Scientist: Which surface of the target does the binder cover? The target is the OmpA-like domain-containing protein from Alteromonas mediterranea, and the binder is a nanobody. I number each chain sequentially as shown.

Target: MREQFLLDVKFAHDKATITSEYLPQAKQLTDILRQDEELSITIEGHTSLIGSEAYNLDLSQRRANAVRELLITRYGINPSRITAVGYGEQQPIAHDGTPEAQKVNRRVVALIYYYPKK

Starting binder: EVQLVESGGGLVQPGGSLRLSCTTSTSISSLTLVGWYRQAPGKQRELVASIILGIRIKYADSMKGRFTISRDNARNTVFLEMNNLTTEDTAVYYCNAKDFFSPSGNQDYWGQGTQVTVSS

Predicted complex (target, then binder):
């Protein structure tokens, strides 16, 4: 069981450094995770179609890691509750080659999960 | 501003059952969390049960197995079914809702409460 959130995090072109000193939604996600320690979160990175698949896979992984690191170090979330995965260009949501489509595909998504032990 | 209206409280015998209802003034599925708290005389307000994001139901340990929380999204209503009641369940029961996605920051809403009295 899961709930999905599109994160409004900004990255410079070809960089995995968060250009703002905070992610606006990081507090919201943290407050949700603090309601119940049984909740977990996956951060998914996605890129545009520009660049090689291998480069984009690495870039998306590094971007997801940057958000994960922010939640751990600044907001104190236990690392075991956060998974970061990059999908590169493999899951586009806009399929034409326009600059607008490329901006839409460059995204980070948070998925909050609950998996009952029983 | 989200408004919460409880109903269904009252006087009940030990061993009896009650169903509390809470109607919200907004779409219940848009709220981050809905739940029930209670406060007995001379005690702190304590969690009874909550539904988080529609994916997690949490009960306080002492209520597990006797109380059931549920919701009806179409009617914007959250319920608390209470079974095998004892005098220790006597309290004011409060509906609670949280909205962590409000533009003005985290919002925390409370009803006025409904009295539950368990007495022979």
């Amino acid at each position: 069981m899961r709930e999905q959130f599109l994160l409004d995090v900004k990255f410079a072109h070809d960089k995995a450094t968060i250009t703002s000193e905070y992610l606006p939604q990081a507090k919201q996600l943290t407050d949700i995770l603090r309601q119940d320690e049984e909740l977990s979160i996956t951060i998914e990175g996605h890129t545009s179609l520009i660049g090689s698949e291998a480069y984009n896979l690495d870039l998306s992984q590094r971007r997801a890691n940057a958000v994960r690191e922010l939640l751990i170090t600044r907001y104190g979330i236990n690392p075991s509750r956060i998974t970061a995965v990059g999908y590169g260009e493999q899951q586009p949501i806009a399929h034409d080659g326009t600059p607008e489509a490329q901006k839409v595909n460059r995204r980070v998504v948070a998925l909050i999960y609950y998996y009952p032990k029983k | 501003e989200v408004q919460l209206v409880e109903s269904g409280g009252g006087l009940v015998q030990p061993g009896g059952s009650l169903r509390l209802s809470c109607t919200t003034s907004t779409s219940i599925s848009s709220l981050t969390l809905v739940g029930w708290y209670r406060q007995a005389p001379g005690k702190q307000r304590e969690l009874v049960a909550s539904i988080i994001l529609g994916i997690r139901i949490k009960y306080a340990d002492s209520m597990k197995g006797r109380f059931t929380i549920s919701r009806d999204n179409a009617r914007n209503t959250v319920f608390l079914e209470m079974n095998n009641l004892t005098t220790e369940d006597t309290a004011v029961y409060y509906c609670n809702a949280k909205d962590f996605f409000s533009p003005s920051g985290n919002q925390d809403y409370w009803g006025q409460g409904t009295q539950v009295t368990v007495s022979s």

Colleague: It covers a mixed patch built from helix, strand and loop. The target's Phe5, Ile32 and Ile112 offer greasy surface, Gln35 offers polar groups, and Asp36 offers negative charge. The binder's CDR2 does much of the covering, with help from CDR1 and CDR3. Everything here, structures and effects alike, is computed: a structure prediction model judges each interface, and no experiment has confirmed any of it.

Scientist: The starting binder is the first template. In the first trial, I55L/F101V changes Ile55 in CDR2, which lies against the target's Met1, Arg2, Ile112, Tyr113 and Tyr114, and Phe101 in CDR3, which rests on Phe5 and Ile32. What's the verdict on I55L/F101V?

Colleague: Unfavourable, with much weaker binding predicted, so the template stays. The model no longer places the binder with confidence. Valine is smaller than phenylalanine and has no ring, which may leave Phe5 and Ile32 poorly covered, but the pair can't be separated here.

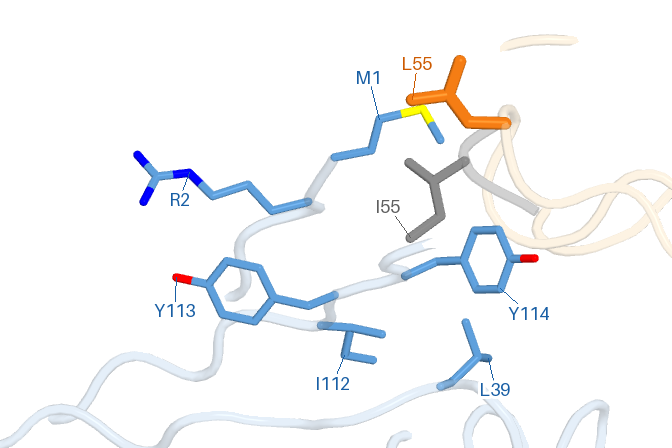
Close-up of I55L with the old side chain in gray, the new one in orange and the target's Met1, Arg2, Leu39, Ile112, Tyr113 and Tyr114 in blue, the variant laid onto the earlier pose. Throughout, dashed lines are the polar contacts of just the one model drawn; some don't hold up in repeat predictions, and the text doesn't count them.

Scientist: The next trial is I55M/F100R. Ile55 has the contacts you've just heard. Phe100 in CDR3 covers the target's Asp31, Ile32 and Gln35, and its backbone hydrogen-bonds to Gln28. Does I55M/F100R reduce the binder's affinity for the target?

Colleague: Yes, a large predicted reduction, and the template is unchanged. No trustworthy pose remains. Arginine could in principle attract Asp31, but it gives up the aromatic ring that covers Ile32, and that loss probably matters more.

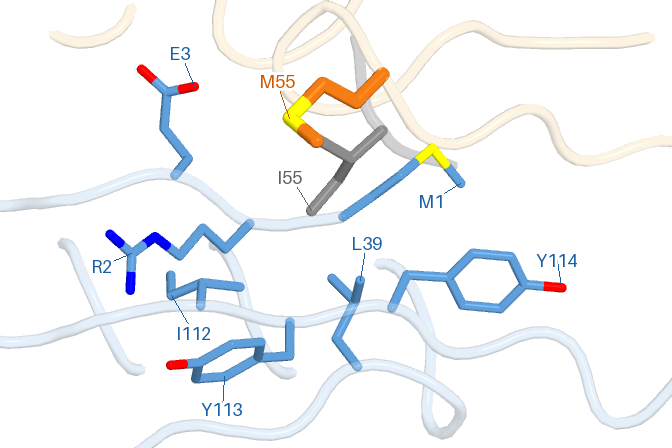
Close-up of I55M with the target's Met1, Arg2, Glu3, Leu39, Ile112, Tyr113 and Tyr114, the variant laid onto the earlier pose.

Scientist: Then I52L/N106S. Ile52 in CDR2 sits against Gln35 of the target, and Asn106 in CDR3 hydrogen-bonds to Asp31. Would I52L/N106S likely compromise the hold of the binder on the target?

Colleague: Yes, severely, by the prediction, so neither replacement is kept. The placement becomes uncertain. Both swaps are modest, and the contacts don't explain so large a drop.

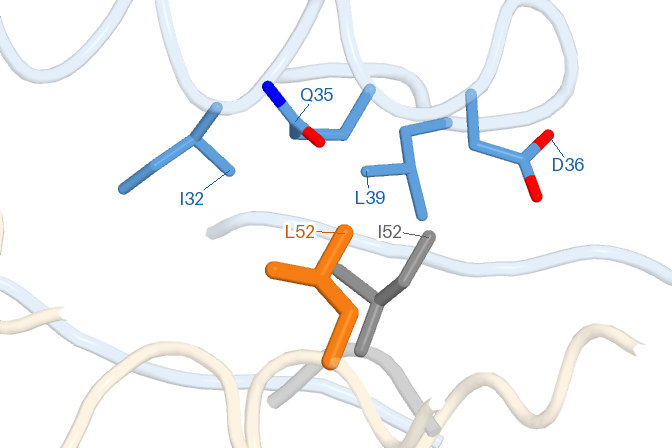
Close-up of I52L with the target's Ile32, Gln35, Asp36 and Leu39.

Scientist: Now T32N/I55N. Thr32 in CDR1 touches the target's Ile32, and Ile55 is as before. With the T32N/I55N variant, does the binder become less sticky toward the target?

Colleague: Yes, much less sticky in the model, and the template holds. The binding pose is lost. Asparagine is polar, so at position 55 it probably suits the greasy side of Met1 and Ile112 poorly.

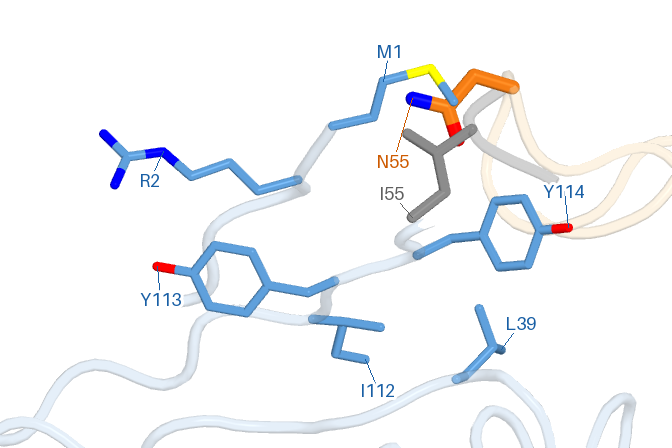
Close-up of I55N with the target's Met1, Arg2, Leu39, Ile112, Tyr113 and Tyr114, the variant laid onto the earlier pose.

Scientist: The next pair, I55Q/F100E, returns to Ile55 and to Phe100, the residue over Asp31, Ile32 and Gln35. Does the I55Q/F100E variant represent an improvement in binding to the target?

Colleague: No, a large predicted regression; the template remains. Again the model finds no reliable arrangement. Glutamate at position 100 would bring negative charge towards Asp31, a likely source of repulsion, though glutamine at position 55 may share the blame.

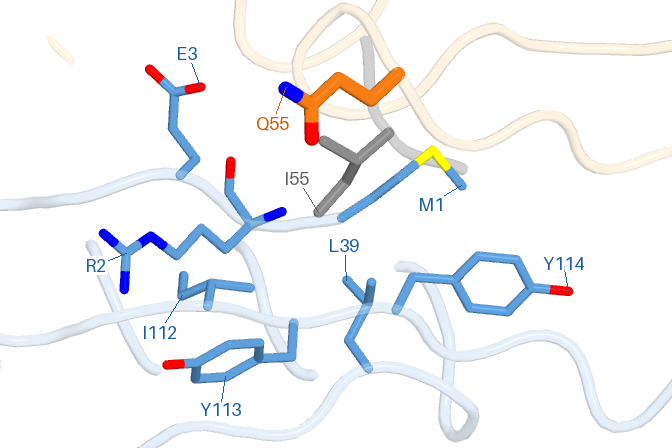
Close-up of I55Q with the target's Met1, Arg2, Glu3, Leu39, Ile112, Tyr113 and Tyr114, the variant laid onto the earlier pose.

Scientist: I55L comes back with a different partner in I55L/F101L. Phe101 still rests on Phe5 and Ile32. What's the verdict on I55L/F101L?

Colleague: Unfavourable, with weaker binding predicted, though the drop is smaller than with I55L/F101V. The template stays. Here a pose survives: Leu55 reaches Met1, Arg2, Glu3 and Ile112 but leaves Tyr113 and Tyr114, while Leu101 keeps Phe5 and loses Ile32. With I55L common to both trials, leucine looks less harmful than valine at position 101, perhaps because it is larger.

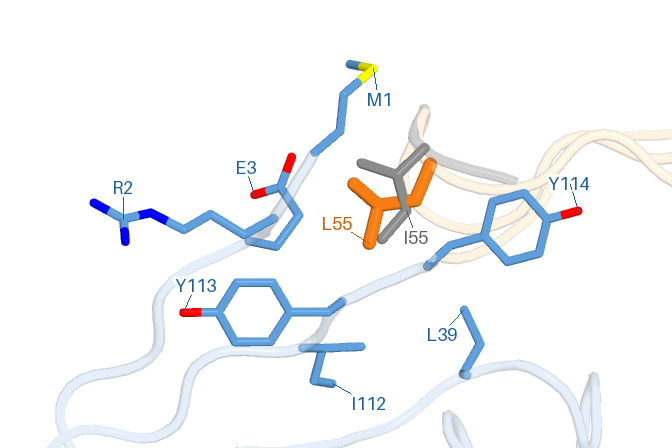
Close-up of I55L with the target's Met1, Arg2, Glu3, Leu39, Ile112, Tyr113 and Tyr114.

Scientist: Next is I55L/R56E. Arg56 in CDR2 forms a salt bridge with the target's Asp36, hydrogen-bonds to Tyr114 and lies against Leu39. Does I55L/R56E reduce the binder's affinity for the target?

Colleague: Yes, by a large margin in the prediction, so the template is kept. No confident placement is left. Glutamate reverses the charge, so attraction to Asp36 would turn into repulsion, which is a likely contributor.

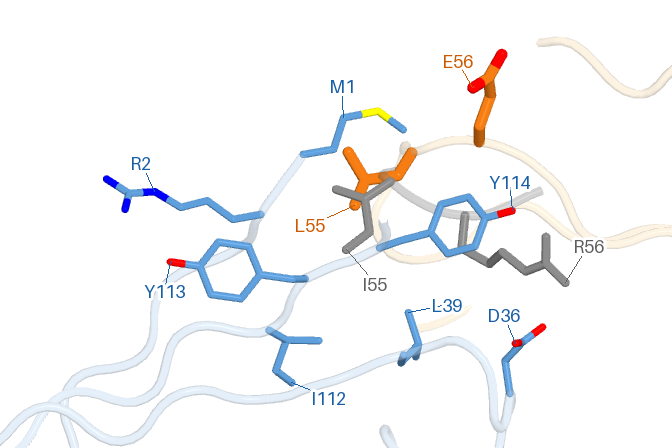
Close-up of I55L and R56E with the target's Met1, Arg2, Asp36, Leu39, Ile112, Tyr113 and Tyr114, the variant laid onto the earlier pose.

Scientist: L53K/I55E puts two charges into CDR2. Leu53 covers the target's Glu3, Phe5, Ile32 and Ile112, beside Ile55's patch. Would L53K/I55E likely compromise the hold of the binder on the target?

Colleague: Yes, it is expected to do so badly, and the template doesn't change. The model can't settle the complex. Charged side chains are probably costly against Phe5, Ile32 and Ile112, even with Glu3 near the lysine.

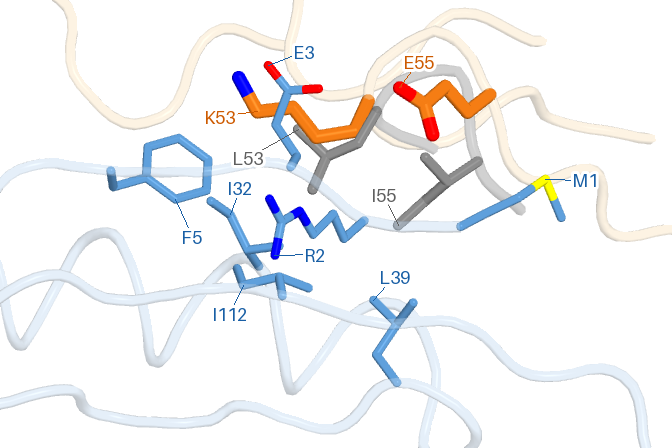
Close-up of I55E and L53K with the target's Met1, Arg2, Glu3, Phe5, Ile32, Leu39 and Ile112, the variant laid onto the earlier pose.

Scientist: Two prolines come next, L53P/N106P, at the greasy Leu53 and at Asn106, the hydrogen-bonding partner of Asp31. With the L53P/N106P variant, does the binder become less sticky toward the target?

Colleague: Yes, far less sticky by prediction; the template stands. No dependable pose comes out. Proline is rigid and has no polar side-chain group, so it can't replace asparagine's side-chain hydrogen bonding and may also disturb the loops.

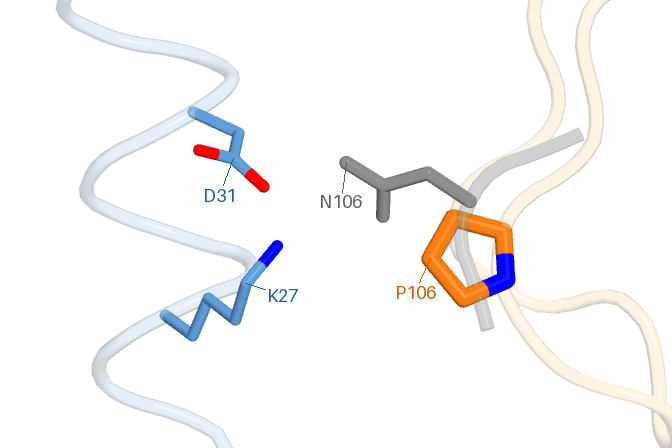
Close-up of N106P with the target's Lys27 and Asp31, the variant laid onto the earlier pose.

Scientist: K58Q/F100K changes Lys58 in CDR2, whose side chain hydrogen-bonds to the backbone of Gln35, and again Phe100. Does the K58Q/F100K variant represent an improvement in binding to the target?

Colleague: No, it's a large predicted regression, and the template carries on unchanged. The pose is lost. As with arginine and glutamate at position 100, lysine replaces a greasy ring with a charge, which probably leaves Ile32 poorly covered.

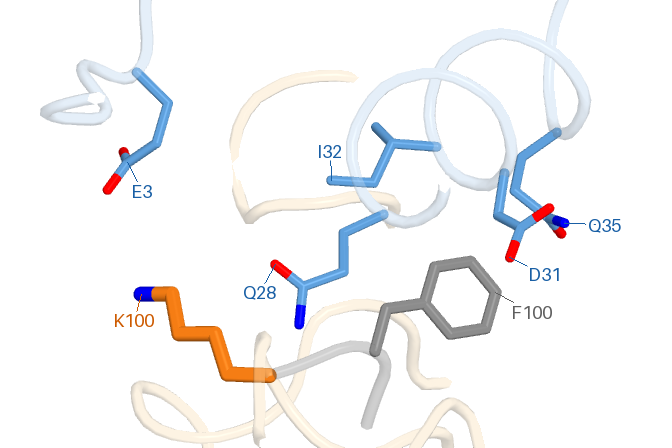
Close-up of F100K with the target's Glu3, Gln28, Asp31, Ile32 and Gln35, the variant laid onto the earlier pose.

Scientist: In L53F/K58N, Leu53 again starts on Glu3, Phe5, Ile32 and Ile112, and Lys58 on the backbone of Gln35. What's the verdict on L53F/K58N?

Colleague: Favourable: binding is predicted to improve, and both replacements enter the template. The pose shifts. Phe53 now covers Glu3, Phe5, Leu39, Ile112 and Tyr114, while Asn58 lies against Asp36. Arg56 adds a salt bridge with Glu38 and a side-chain hydrogen bond to the backbone of Tyr115, and Ile55 gains Pro116. Some contacts go, including Thr32 with Ile32. The larger aromatic ring may help by covering more greasy surface, but the two changes came together.

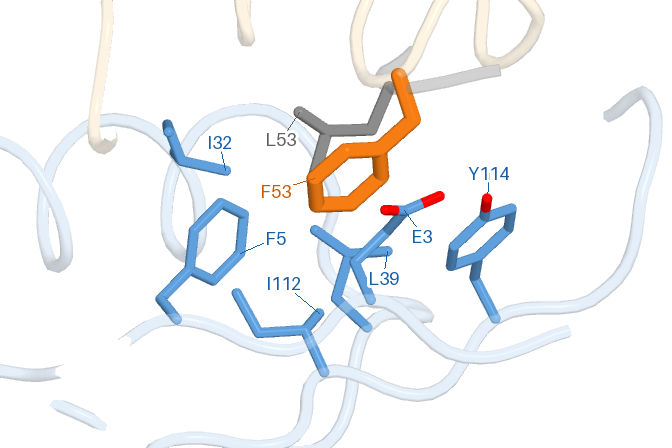
Close-up of L53F with the target's Glu3, Phe5, Ile32, Leu39, Ile112 and Tyr114.

Scientist: From that new template, F53Q/N58S alters both positions again: Phe53 with its broad greasy contacts, and Asn58 beside Asp36. Does F53Q/N58S reduce the binder's affinity for the target?

Colleague: Yes, a steep predicted loss, so Phe53 and Asn58 remain. The model loses its confident pose. Glutamine is polar and has no ring, so it probably covers Phe5 and Ile112 less well.

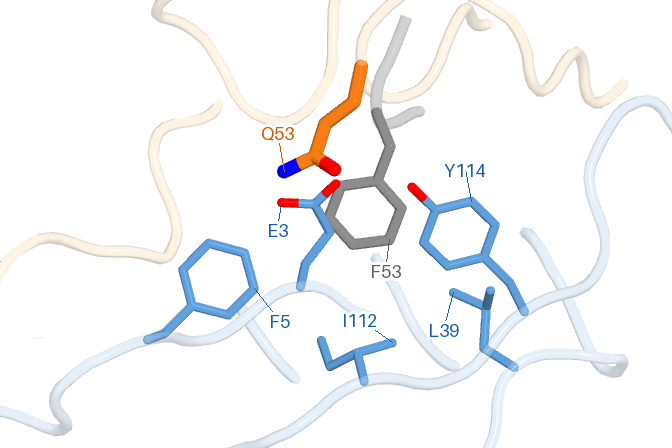
Close-up of F53Q with the target's Glu3, Phe5, Leu39, Ile112 and Tyr114, the variant laid onto the earlier pose.

Scientist: L33G/S50A trims two side chains. Leu33 in CDR1 only grazes the target's Ile32 and Gln35, while Ser50 in CDR2 hydrogen-bonds to Gln35. Would L33G/S50A likely compromise the hold of the binder on the target?

Colleague: Yes, greatly, according to the prediction, and the template is unchanged. The placement is no longer confident. Alanine lacks serine's hydroxyl, so the bond to Gln35 may be what is missed, though glycine could also loosen CDR1.

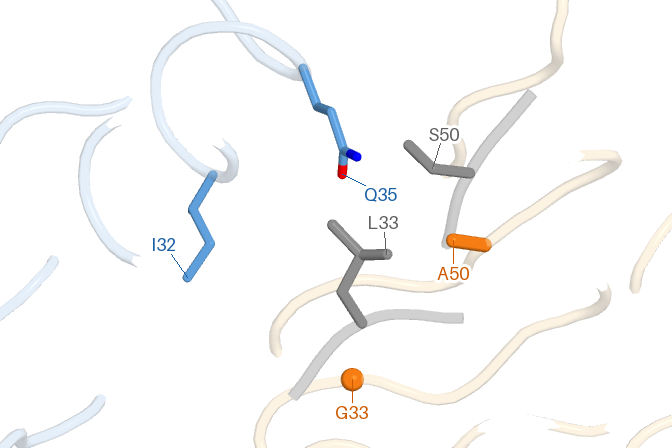
Close-up of L33G and S50A with the target's Ile32 and Gln35.

Scientist: L33F/N106T enlarges that grazing Leu33 and changes Asn106, which in this template has no steady contact with the target. With the L33F/N106T variant, does the binder become less sticky toward the target?

Colleague: No, it is predicted to become stickier, and both replacements join the template. Phe33 lies against Gln35, and Thr106 touches and hydrogen-bonds to Asp31. Ile52 reaches Asp36, Arg56 reaches Lys117, and the backbones of Ile55 and Lys117 hydrogen-bond. A larger ring at position 33 and a hydroxyl near Asp31 are plausible reasons, with the credit unresolved between them.

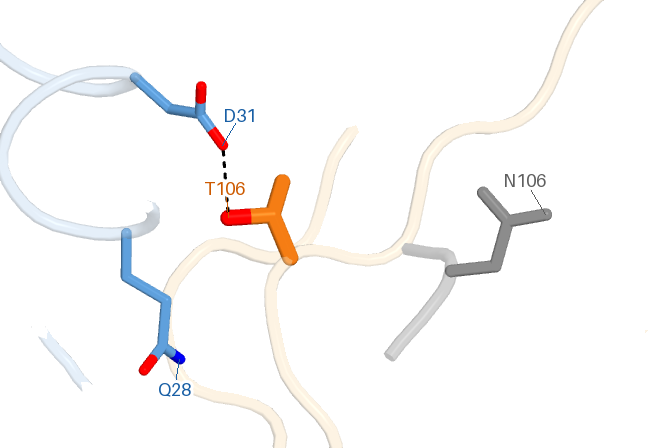
Close-up of N106T with the target's Gln28 and Asp31, the old binder laid onto the new pose.

Scientist: F53L/N58K restores the starting residues at two positions. In the current template, Phe53 rests on Glu3 and Tyr114, and Asn58 hydrogen-bonds to Asp36 and Lys117. Does the F53L/N58K variant represent an improvement in binding to the target?

Colleague: No, a large predicted regression, so Phe53 and Asn58 stay. Leu53 does touch Glu3, Ile32, Leu39 and Ile112, but Lys58 only skims Gln35 and Asp36, and Ile55 loses Tyr114 and Pro116. Lysine near Lys117 may be repelled. New greasy contacts evidently don't guarantee a better prediction.

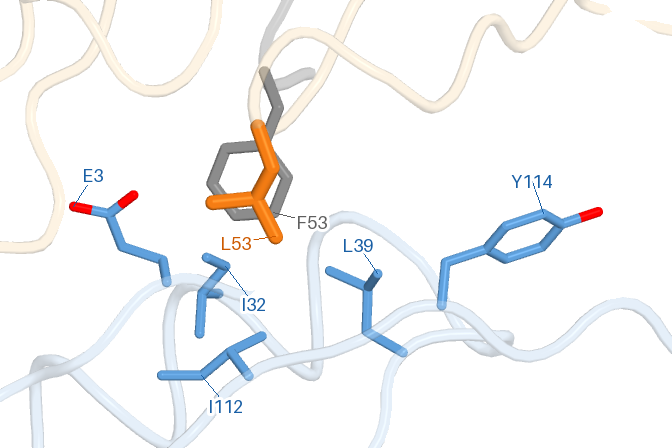
Close-up of F53L with the target's Glu3, Ile32, Leu39, Ile112 and Tyr114.

Scientist: N58R/F101V replaces Asn58, the partner of Asp36 and Lys117, and Phe101, which now covers Glu3 and Phe5. What's the verdict on N58R/F101V?

Colleague: Unfavourable, with much weaker binding predicted; the template is kept. Arg58 does form a salt bridge with Asp36, yet Val101 keeps only Phe5, and Ile55 loses Pro116 and its backbone bond to Lys117. Valine's smaller size may contribute, as may arginine's positive charge near Lys117.

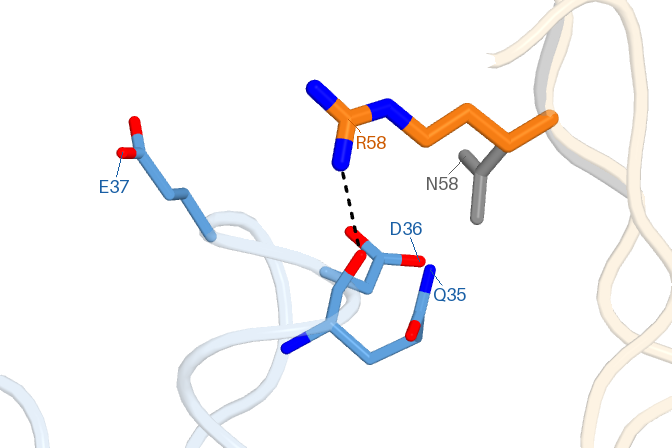
Close-up of N58R with the target's Gln35, Asp36 and Glu37, the old binder laid onto the new pose.

Scientist: F33Y/R56S touches Phe33, which lies on Gln35, and Arg56, which bridges to Asp36 and Glu38, bonds to the backbone of Tyr115 and covers Leu39, Tyr114 and Lys117. Does F33Y/R56S reduce the binder's affinity for the target?

Colleague: Yes, sharply, in the prediction, and the template stays put. No confident pose remains. Serine is short and uncharged, so it can't form Arg56's salt bridges, which is the likelier cause; tyrosine's share is unknown.

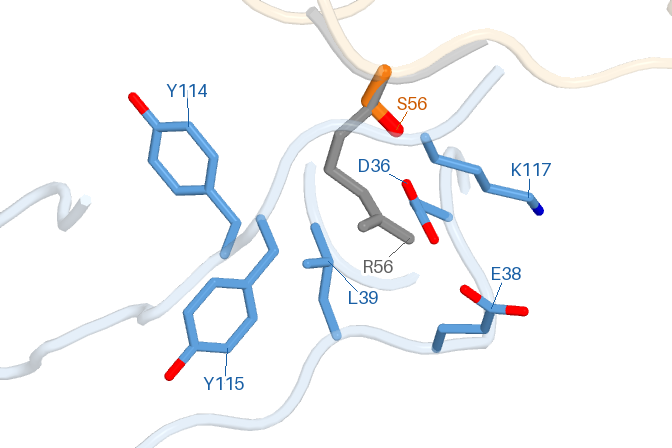
Close-up of R56S with the target's Asp36, Glu38, Leu39, Tyr114, Tyr115 and Lys117, the variant laid onto the earlier pose.

Scientist: I55F/I57D changes Ile55, which covers Met1, Tyr114 and Pro116, and its CDR2 neighbour Ile57. Both make backbone hydrogen bonds with Lys117. Would I55F/I57D likely compromise the hold of the binder on the target?

Colleague: Yes, a severe loss is expected, so the template is kept. The pose becomes unreliable. Phenylalanine may be too bulky for the space isoleucine fills, but the contacts don't show which replacement does the damage.

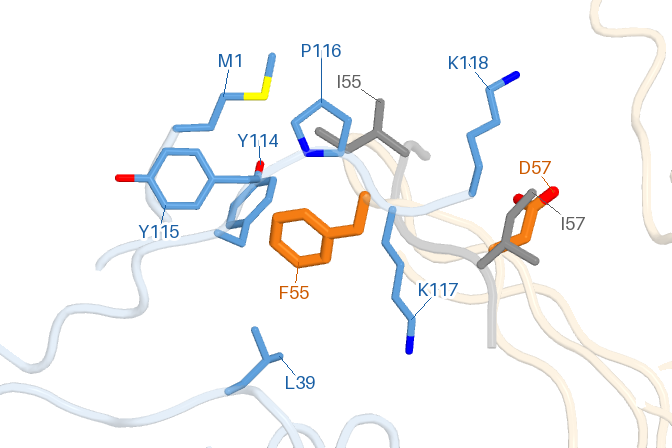
Close-up of I55F and I57D with the target's Met1, Leu39, Tyr114, Tyr115, Pro116, Lys117 and Lys118, the variant laid onto the earlier pose.

Scientist: Which design is best overall, then?

Colleague: The template from L33F/N106T, which also carries L53F/K58N. It is predicted to bind far better than the starting binder, with moderate confidence in its interface.

Final binder: EVQLVESGGGLVQPGGSLRLSCTTSTSISSLTFVGWYRQAPGKQRELVASIIFGIRINYADSMKGRFTISRDNARNTVFLEMNNLTTEDTAVYYCNAKDFFSPSGTQDYWGQGTQVTVSS

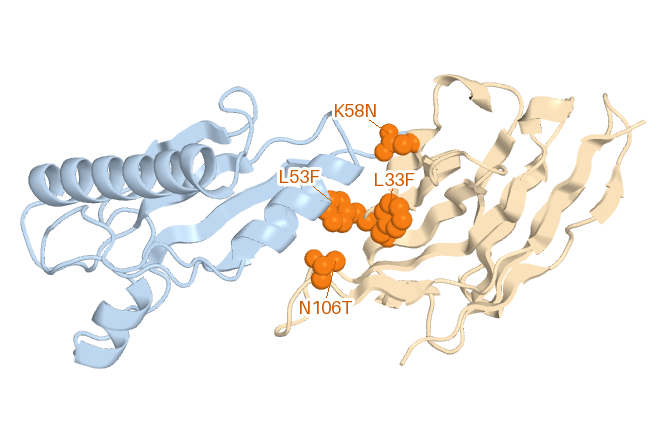
The whole final complex, with the target in pale blue, the binder in pale orange and the side chains that differ from the start as orange spheres.

Scientist: What does this target want from a binder?

Colleague: The predictions favor a greasy, well-shaped CDR2 anchored by one positive charge. Position 53 favors phenylalanine over leucine, and lysine, proline and glutamine all fare badly there. Position 55 favors isoleucine: polar, charged, aromatic and even similar greasy replacements all appear in weaker variants. Arg56 suits the acidic Asp36 and Glu38, so avoid removing or reversing its charge. Asn58 is favored over lysine, arginine, serine and glutamine.

In CDR3, keep aromatic rings at positions 100 and 101. Charge at 100 goes with large losses, and at 101 leucine seems less damaging than valine. Threonine at 106 suits Asp31, while proline and serine appear in losing pairs. In CDR1, phenylalanine at 33 is favored over leucine, with glycine and tyrosine in weaker variants.

Since every trial changes two residues, these are preferences of whole combinations. Single replacements would be needed to assign each effect, and experiments to show whether any of these designs binds.